# Fitting a nanobody to an aromatic patch ringed with charge

The site on this cytochrome b5 heme-binding domain-containing protein poses a mixed chemical problem. Tryptophan, phenylalanine and tyrosine side chains offer surfaces to pack against, but lysines, arginines and polar groups lie among them. A binder has to cover the rings without stripping water from a polar group and leaving it unpartnered.

Target sequence: MSDKFQPKTAVQLDPPRDDPITIEELSKYDGEQSDKMYIAIKGTIFDVSHNIKAYGIGKGYHVLVGRDASRALGKSSLKPEDTDLAVSWDYSVLDERQLKVLDDWFTFFSNRYNIVGKVSNIPSTSSAAKN

Starting nanobody (VHH): QVQLQESGGGLVQAGGSLRLSCAASGRSISDFSMGWFRKAPGKEREFVAAIDRLVGIIYYADSVKGRFAFSRDNAKNTVYLQMNSLKPEDTAVYYCVARIFFLPDDDNDEYIIYWGQGTQVTVSS

The predicted pose of the binder on its target:
């Protein structure tokens, strides 16, 4: 149980921070406008800057950087309709199975990356607020 | 709570073909980056093939490229490994695996969360 989602090599993690960061400001942490790369999951912002292999410019998962990627990760989709900044935060479209996948990703990230803030201005669609 | 059941192994002569199947239960195979590993006696476990579920690209170990084909059937919740032009060095126990995360250039067994029980493939000369 505890060996699932755990890295083989222990990772030193900072205490989580809860600094409010807007969607617009988050979008600047993309490894281009900033040296940092951030990804949010369910509103929690993770610093993925050290994982250049997965998230660096030109890498397969770079499209998730600078946004809340909850929809894309839960749906297992990198299509524009699931990664676009306007919708990527809205995981209300996920069914129970996909929510479990999203929770798997949240756990995986939580064991590997520092939490550096919270997304402060999720658009006011009622679907997102219910989760 | 995911169970992976391999089938299709056996004894085959060099140059022959086998098709391995892996039926999953408990969760959909689309929840994972599904793949295959193999273990020969006296050797380390070796990556064979996997799909990165986020980009939909299938990756193969260099030793099997052009001879092995990975496929999946989401409706049957099953993945397959078609093995052609088999060689004695392909002799191994083949494991179906479910990964949460696949990176082509990374250590391949760190992100595996479910393993099948394995099916023996023996290739004779």
């Amino acid at each position: 149980m505890s060996d699932k989602f755990q890295p083989k090599t222990a990772v030193q993690l900072d205490p989580p921070r809860d600094d409010p960061i807007t969607i617009e400001e988050l979008s600047k942490y993309d490894g281009e406008q900033s040296d940092k790369m951030y990804i949010a999951i369910k509103g929690t912002i993770f610093d993925v800057s050290h994982n250049i292999k997965a998230y660096g410019i030109g890498k397969g998962y770079h499209v998730l950087v600078g946004r809340d990627a909850s929809r894309a990760l839960g749906k297992s989709s990198l299509k524009p309709e699931d990664t676009d900044l306007a919708v990527s935060w809205d995981y209300s479209v996920l069914d129970e199975r996909q929510l479990k996948v999203l929770d798997d990703w949240f756990t995986f990230f939580s064991n590997r990356y520092n939490i550096v803030g919270k997304v402060s201005n999720i658009p006011s669609t009622s679907s997102a607020a219910k989760n | 709570q995911v169970q992976l059941q391999e089938s299709g192994g056996g004894l085959v002569q060099a140059g022959g073909s086998l098709r391995l199947s892996c039926a999953a239960s408990g969760r959909s195979i689309s929840d994972f980056s599904m793949g295959w590993f193999r273990k020969a006696p006296g050797k380390e476990r070796e990556f064979v093939a996997a799909i990165d579920r986020l980009v939909g690209i299938i990756y193969y170990a260099d030793s099997v490229k052009g001879r092995f084909a990975f496929s999946r059937d989401n409706a049957k919740n099953t993945v397959y490994l078609q093995m052609n032009s088999l060689k004695p060095e392909d002799t191994a126990v083949y494991y179906c695996v479910a990964r949460i995360f696949f990176l082509p250039d990374d250590d391949n067994d760190e992100y595996i969360i479910y393993w099948g029980q394995g099916t023996q493939v023996t290739v004779s000369s």

Numbering runs sequentially along each chain and follows no antibody scheme. All structures and binding outcomes here are computed, not measured.

At the start, the binder's CDR1 pairs with target R97 and D104, and CDR2 lies against target Y61, S76, L78 and W105. CDR3 covers target W105 and F108 and extends acidic side chains toward target K8. Each candidate is made from the working design, the best so far, and compared with it. Mutations are always in the binder.

## 1. F102L/Y111H

This pair of CDR3 mutations is expected to hurt. Binder F102 makes a backbone hydrogen bond to target Y61, and binder Y111 packs against target F108, but the candidate cannot be placed reliably. A smaller, more polar histidine may cover F108 less well, though either mutation could be responsible.

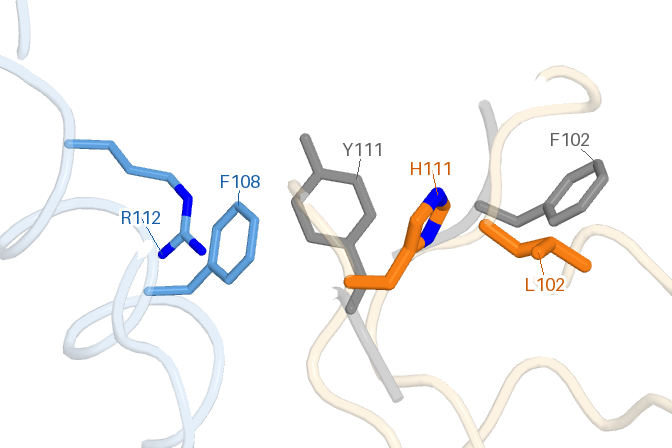
Y111H/F102L overlaid on the earlier pose near target F108 and R112, with old side chains gray, new ones orange and target residues blue. These views use one predicted model apiece and draw its polar contacts as dashes; the text follows the consensus of the predictions, so the two can differ.

## 2. F102M

With F102M, the nanobody is predicted to bind more tightly. The backbone hydrogen bond to target Y61 survives, while binder D109 gains packing against target K8 and binder Y114 against target K4. Flexible, unbranched methionine may let CDR3 settle more closely. This becomes the working design.

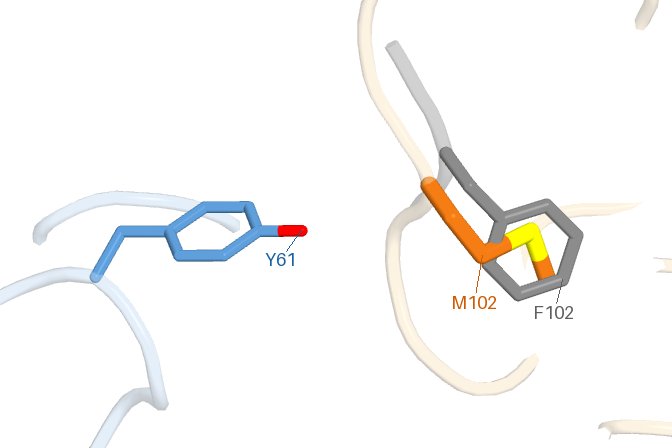
F102M beside target Y61.

## 3. M102L/D106Y/D109Y

These three CDR3 mutations are expected to hurt badly. No dependable complex emerges. Binder D106 only grazes target K53, but D109 has a salt bridge to target K8 that tyrosine cannot make. Leucine at 102 has now appeared in two weaker candidates, though never alone, so the cause stays open.

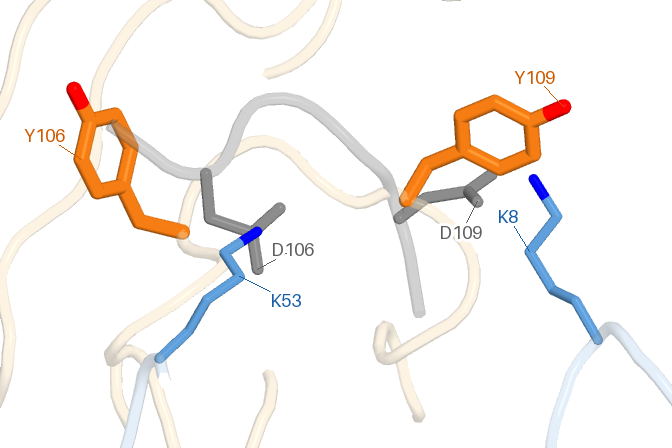
D109Y/D106Y overlaid on the earlier pose, with target K8 and K53.

## 4. E110D

E110D is expected to help. The shorter acid in CDR3 still packs against target P7, hydrogen-bonds to the backbone of target K8, and holds target R112 by a backbone hydrogen bond and a salt bridge. Elsewhere, binder L103 loses its packing against target Y61. The contacts do not explain the gain, but the mutation is carried forward.

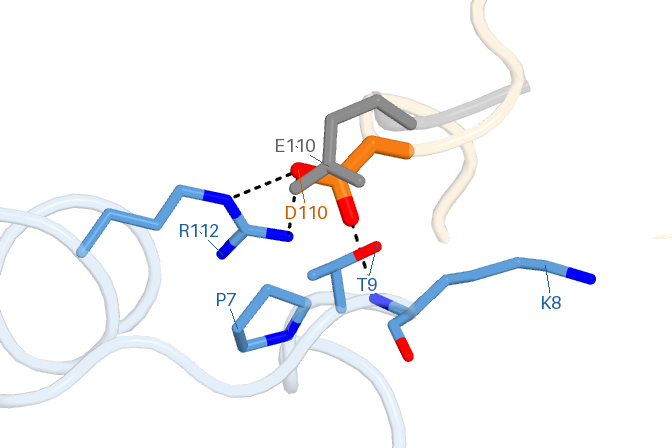
E110D among target P7, K8, T9 and R112.

## 5. R53A/I100L/L103Y

Predicted binding is much weaker with R53A/I100L/L103Y. In the working design, R53 of CDR2 hydrogen-bonds to target S76, I100 of CDR3 rests on target D104, W105 and F108, and L103 lies against target K53 and A54. Three contact points change together and the placement becomes uncertain, so blame cannot be divided.

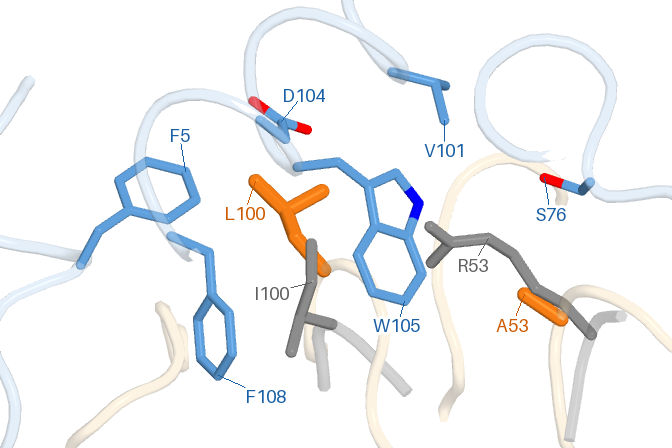
I100L/R53A overlaid on the earlier pose, with target S76, D104, W105 and F108.

## 6. I113D

The I113D candidate is predicted to bind far more weakly. The CDR3 isoleucine packs against target K4 and F5, and with aspartate there is no credible docking. An acid might seem to suit a neighboring lysine, but the likelier reading is that F5 and the lysine's hydrocarbon stem need a nonpolar partner.

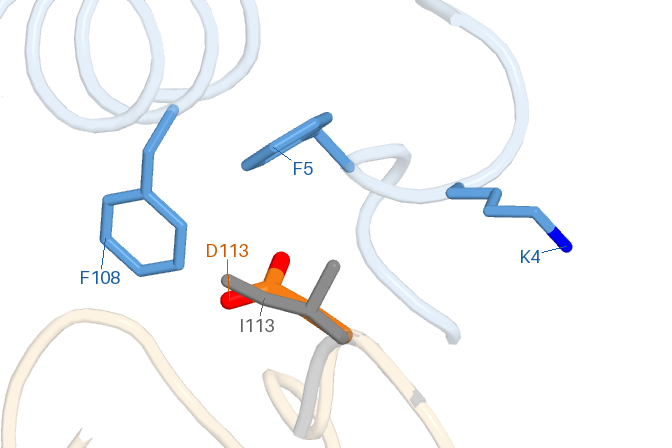
I113D overlaid on the earlier pose, with target K4, F5 and F108.

## 7. I100L

On its own, I100L is expected to hurt severely. The isoleucine sits against target D104, W105 and F108, and its isomer leaves the binding mode unresolved. Leucine is similarly hydrophobic but branches one carbon farther out, which suggests that shape matters within the loop as it now stands.

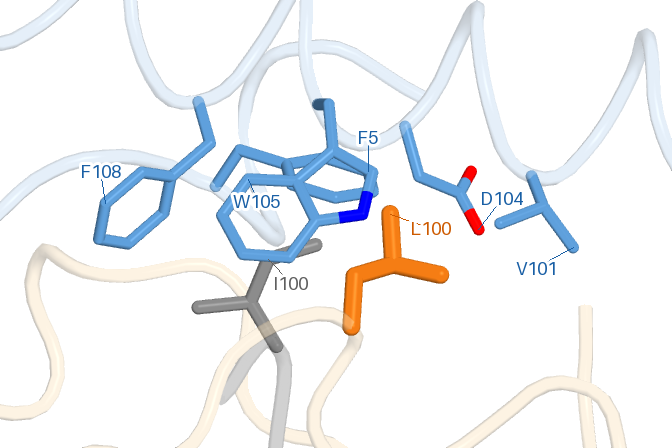
I100L overlaid on the earlier pose, with target D104, W105 and F108.

## 8. F101E/D109P

Together, F101E and D109P are predicted to tighten binding. The CDR3 phenylalanine packs against target Y61, W105 and F108. Glutamate keeps the W105 and F108 contacts, adds packing against target Y55 and Y113, and hydrogen-bonds to target N51, Y55 and Y113. The pocket thus offers an amide and two hydroxyls that a phenyl ring cannot satisfy, which plausibly repays the cost of enclosing an acid.

Proline at 109 gives up the salt bridge to target K8 and has no lasting target contact, though it may stiffen the loop. Binder D110 loses its salt bridge to target R112 but gains a hydrogen bond to the backbone of target T9, and binder V55 gains packing against target G60. Neither mutation is tested alone, and both enter the working design.

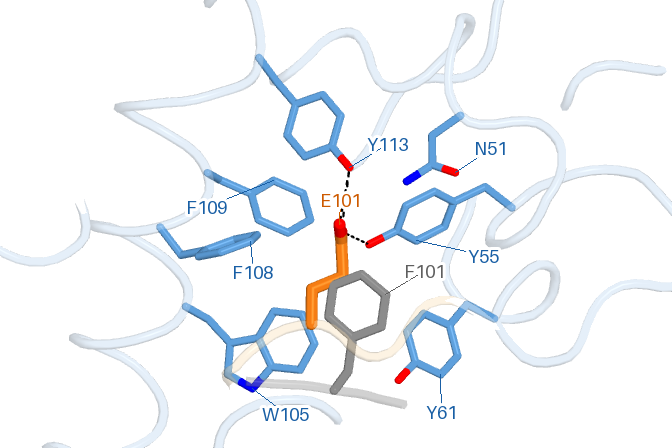
F101E among target N51, Y55, Y61, W105, F108 and Y113.

## 9. L103Y

L103Y makes predicted binding much weaker. The CDR3 leucine rests on target A54, and the tyrosine variant finds no reliable placement. Perhaps the loop, with its present neighbors, cannot accommodate the larger ring.

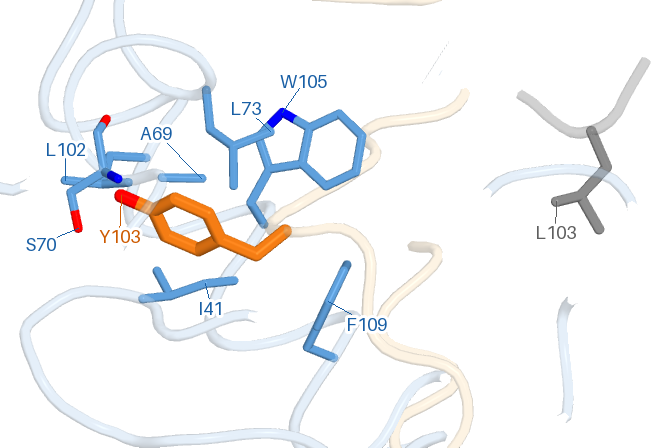
L103Y overlaid on the earlier pose, with target residues including L73, W105 and F109.

## 10. V55S

A large loss of predicted affinity follows V55S. The CDR2 valine packs against target G60 and Y61, whereas serine keeps no stable contact. The nanobody shifts, binder D52 loses its packing against Y61, and binder R53 and L54 lose theirs against target W105. This small hydrophobic contact seems to help seat all of CDR2.

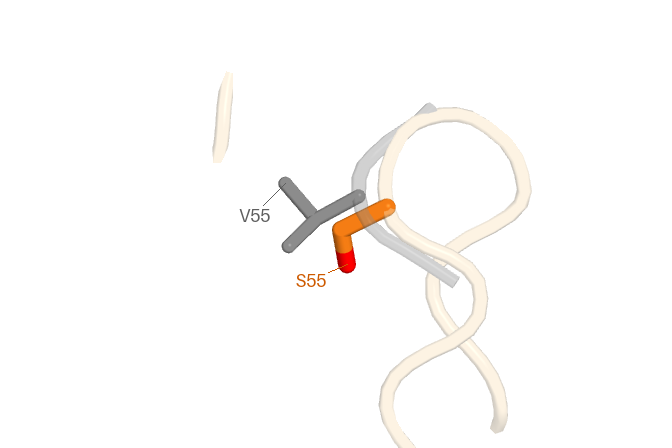
V55S with the old binder overlaid on the new pose and no target residue close enough to draw.

## 11. D31I/L103D

This double mutation is expected to hurt considerably. Isoleucine at 31 in CDR1 cannot keep the salt bridge to target R97, and aspartate at 103 puts a charge where leucine meets the methyl group of target A54. Either could explain why no trustworthy complex appears.

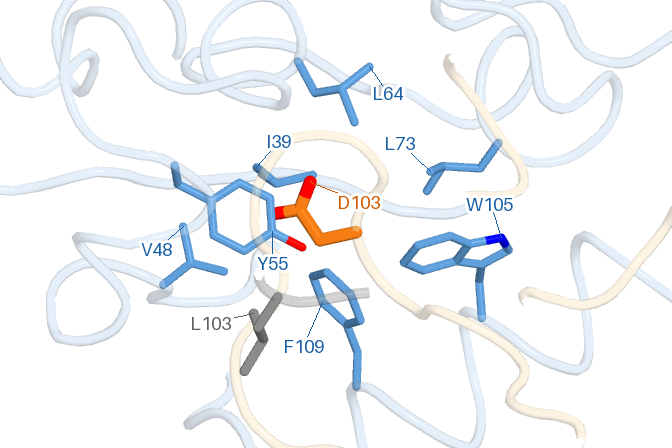
L103D overlaid on the earlier pose, with target residues including Y55, L64 and W105.

## 12. R53A/E101S/L103Y

This candidate is predicted to bind much more weakly, and its position on the target is uncertain. Alanine removes the arginine that now packs against target W105, and serine is probably too short for the glutamate's bonds to target N51, Y55 and Y113. L103Y already lowers predicted binding in this background, so the other costs cannot be separated.

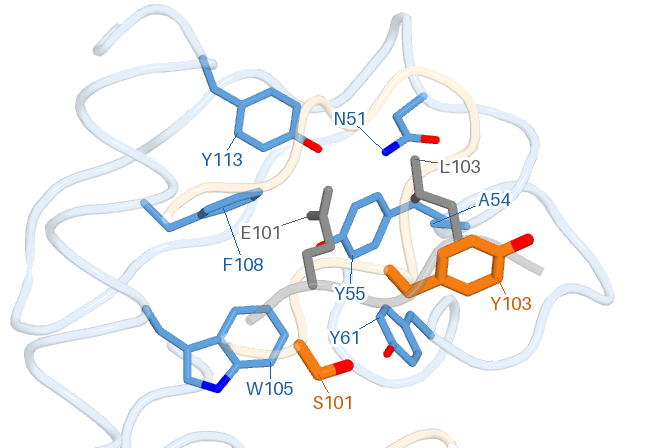
E101S/L103Y overlaid on the earlier pose, with target N51, A54, Y55 and Y113.

## 13. D31L/L54Q

D31L/L54Q is expected to do substantial harm. Leucine at 31 forfeits the salt bridge to target R97. Glutamine replaces a CDR2 leucine nestled among target Y61, S76, L78 and W105, a mostly nonpolar setting for an amide. The complex is poorly defined, and both mutations are plausible causes.

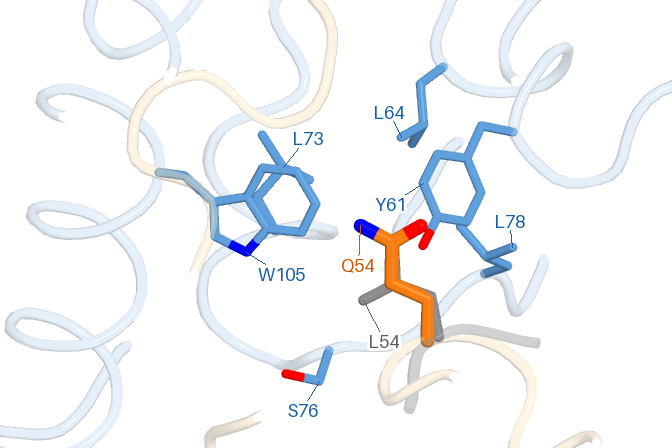
L54Q overlaid on the earlier pose, with target Y61, S76, L78 and W105.

## 14. I100L/L103Y/D107V

Far weaker binding is predicted for this CDR3 combination, which yields no convincing complex. Binder D107 has no persistent target contact to lose by now, while I100 packs against target F5, D104, W105 and F108. I100L and L103Y have each lowered predicted binding alone, and combining them with D107V brings no rescue.

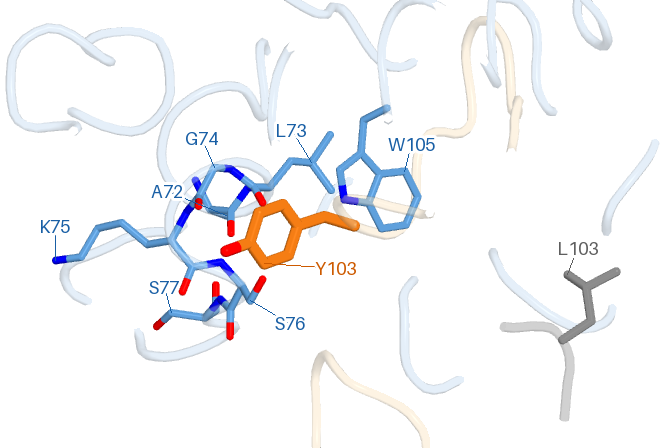
L103Y overlaid on the earlier pose, with target residues including L73, S76 and W105.

## 15. R53A/I100L/L103Y

The mutations of candidate 5, now on the working design with E101 and P109, are again expected to hurt badly. They disturb the binder's packing against target W105, F108 and A54, and no secure placement results. The newer CDR3 is not enough to accommodate them.

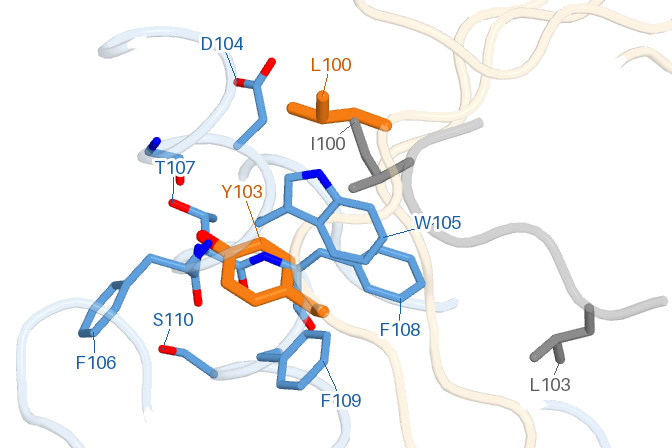
L103Y/I100L overlaid on the earlier pose, with target residues including D104, W105 and F108.

## 16. R99A/I100L/L103Y

With R99A/I100L/L103Y, the nanobody is predicted to bind more tightly. L100 keeps the isoleucine's contacts with target F5, D104, W105 and F108. Y103 still touches target A54, and adds packing against target K53 and a hydrogen bond to target N51. Binder R53 trades packing against target W105 for S76, binder E101 trades packing against target Y113 for Y61, and binder D31 loses packing against target R97.

Neither arginine nor alanine at 99 in CDR3 holds a steady target contact. Yet the same two companion mutations fare poorly with R53A or D107V, so removing the bulky R99 may give the loop room to use them. That is an inference, since R99A is never tested alone. All three join the working design.

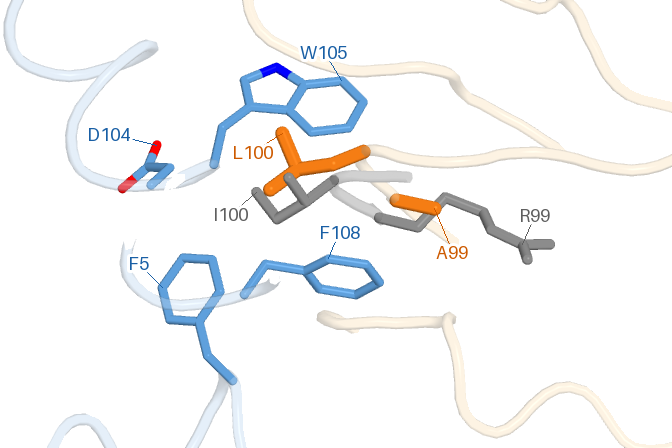
I100L/R99A with target F5, D104, W105 and F108.

## 17. R53T

R53T is expected to hurt greatly. The CDR2 arginine hydrogen-bonds to both the side chain and backbone of target S76, although it sits near the like charge of target R97. Threonine removes that repulsion, yet the docking becomes unreliable. The arginine's reach and hydrogen bonds appear to matter more, consistent with the weaker R53A candidates.

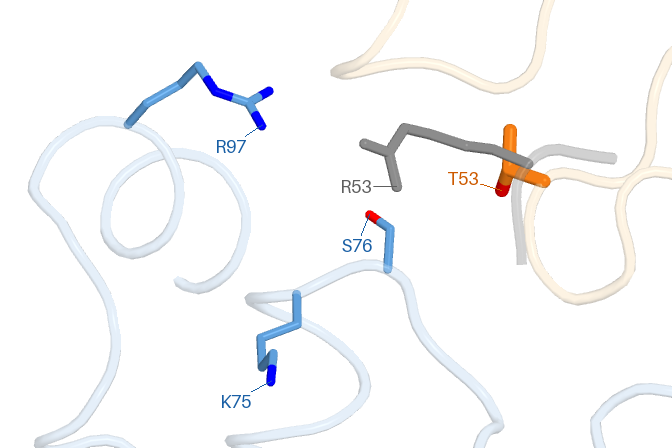
R53T overlaid on the earlier pose, with target K75, S76 and R97.

## 18. V55S/I57T/E101S

Predicted affinity falls sharply with V55S/I57T/E101S. Binder S55 leaves target G60 and Y61 and merely brushes L78, while position 57 in CDR2 has no steady contact either way. Binder S101 loses the hydrogen bonds to target N51, Y55 and Y113. The nanobody shifts, breaking the bonds from binder M102 to target Y61 and from binder D110 to target T9 and R112. V55S is already costly alone in the predictions, so the share due to E101S is unknown.

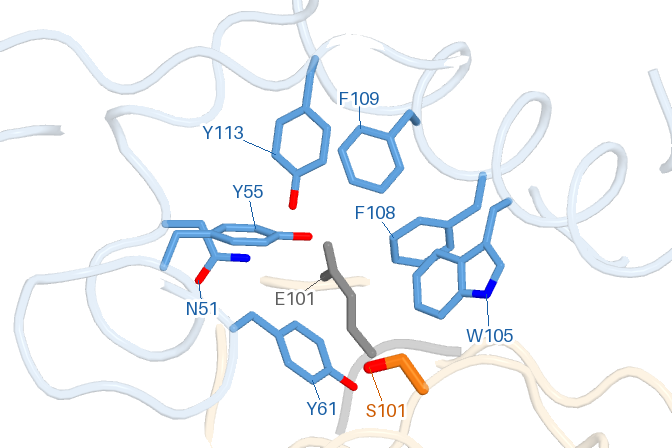
E101S among target N51, Y55, Y61, W105 and Y113.

## What this target wants from a binder

The best design is candidate 16, carrying R99A/I100L/F101E/F102M/L103Y/D109P/E110D. It is predicted to bind far more tightly than the starting nanobody, with a confidently modelled interface.

Final sequence: QVQLQESGGGLVQAGGSLRLSCAASGRSISDFSMGWFRKAPGKEREFVAAIDRLVGIIYYADSVKGRFAFSRDNAKNTVYLQMNSLKPEDTAVYYCVAALEMYPDDDNPDYIIYWGQGTQVTVSS

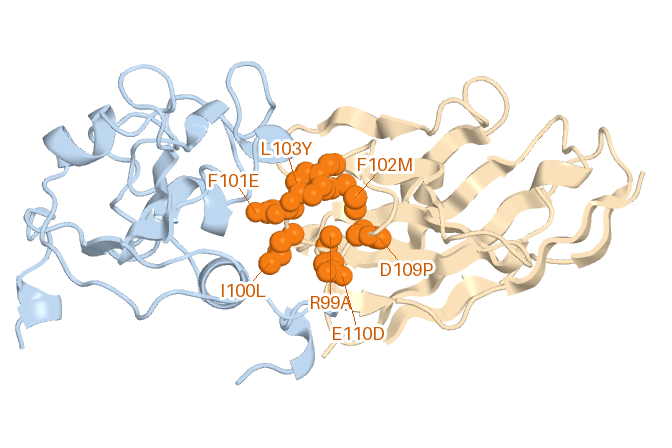
The final complex, with the target pale blue, the binder pale orange and side chains that differ from the start as orange spheres.

The predictions favor nonpolar cover for the target's rings: binder L54 and V55 around target Y61, and binder L100 and I113 against target F5 and F108. Within that cover, they favor a long acid at binder position 101, reaching target N51, Y55 and Y113. Methionine is preferred to phenylalanine at 102, and aspartate to glutamate at 110. Leucine at 100 and tyrosine at 103 are favored only as a set with alanine at 99.

At the rim, the best model keeps binder R53 bonded to target S76, and salt bridges from binder D31 to target R97 and binder R27 to target D104. The predictions argue against shortening binder R53 or making positions 55 and 113 polar. Less directly, from combined mutations, they discourage a polar residue at 54, serine at 101 and loss of the acid at 31.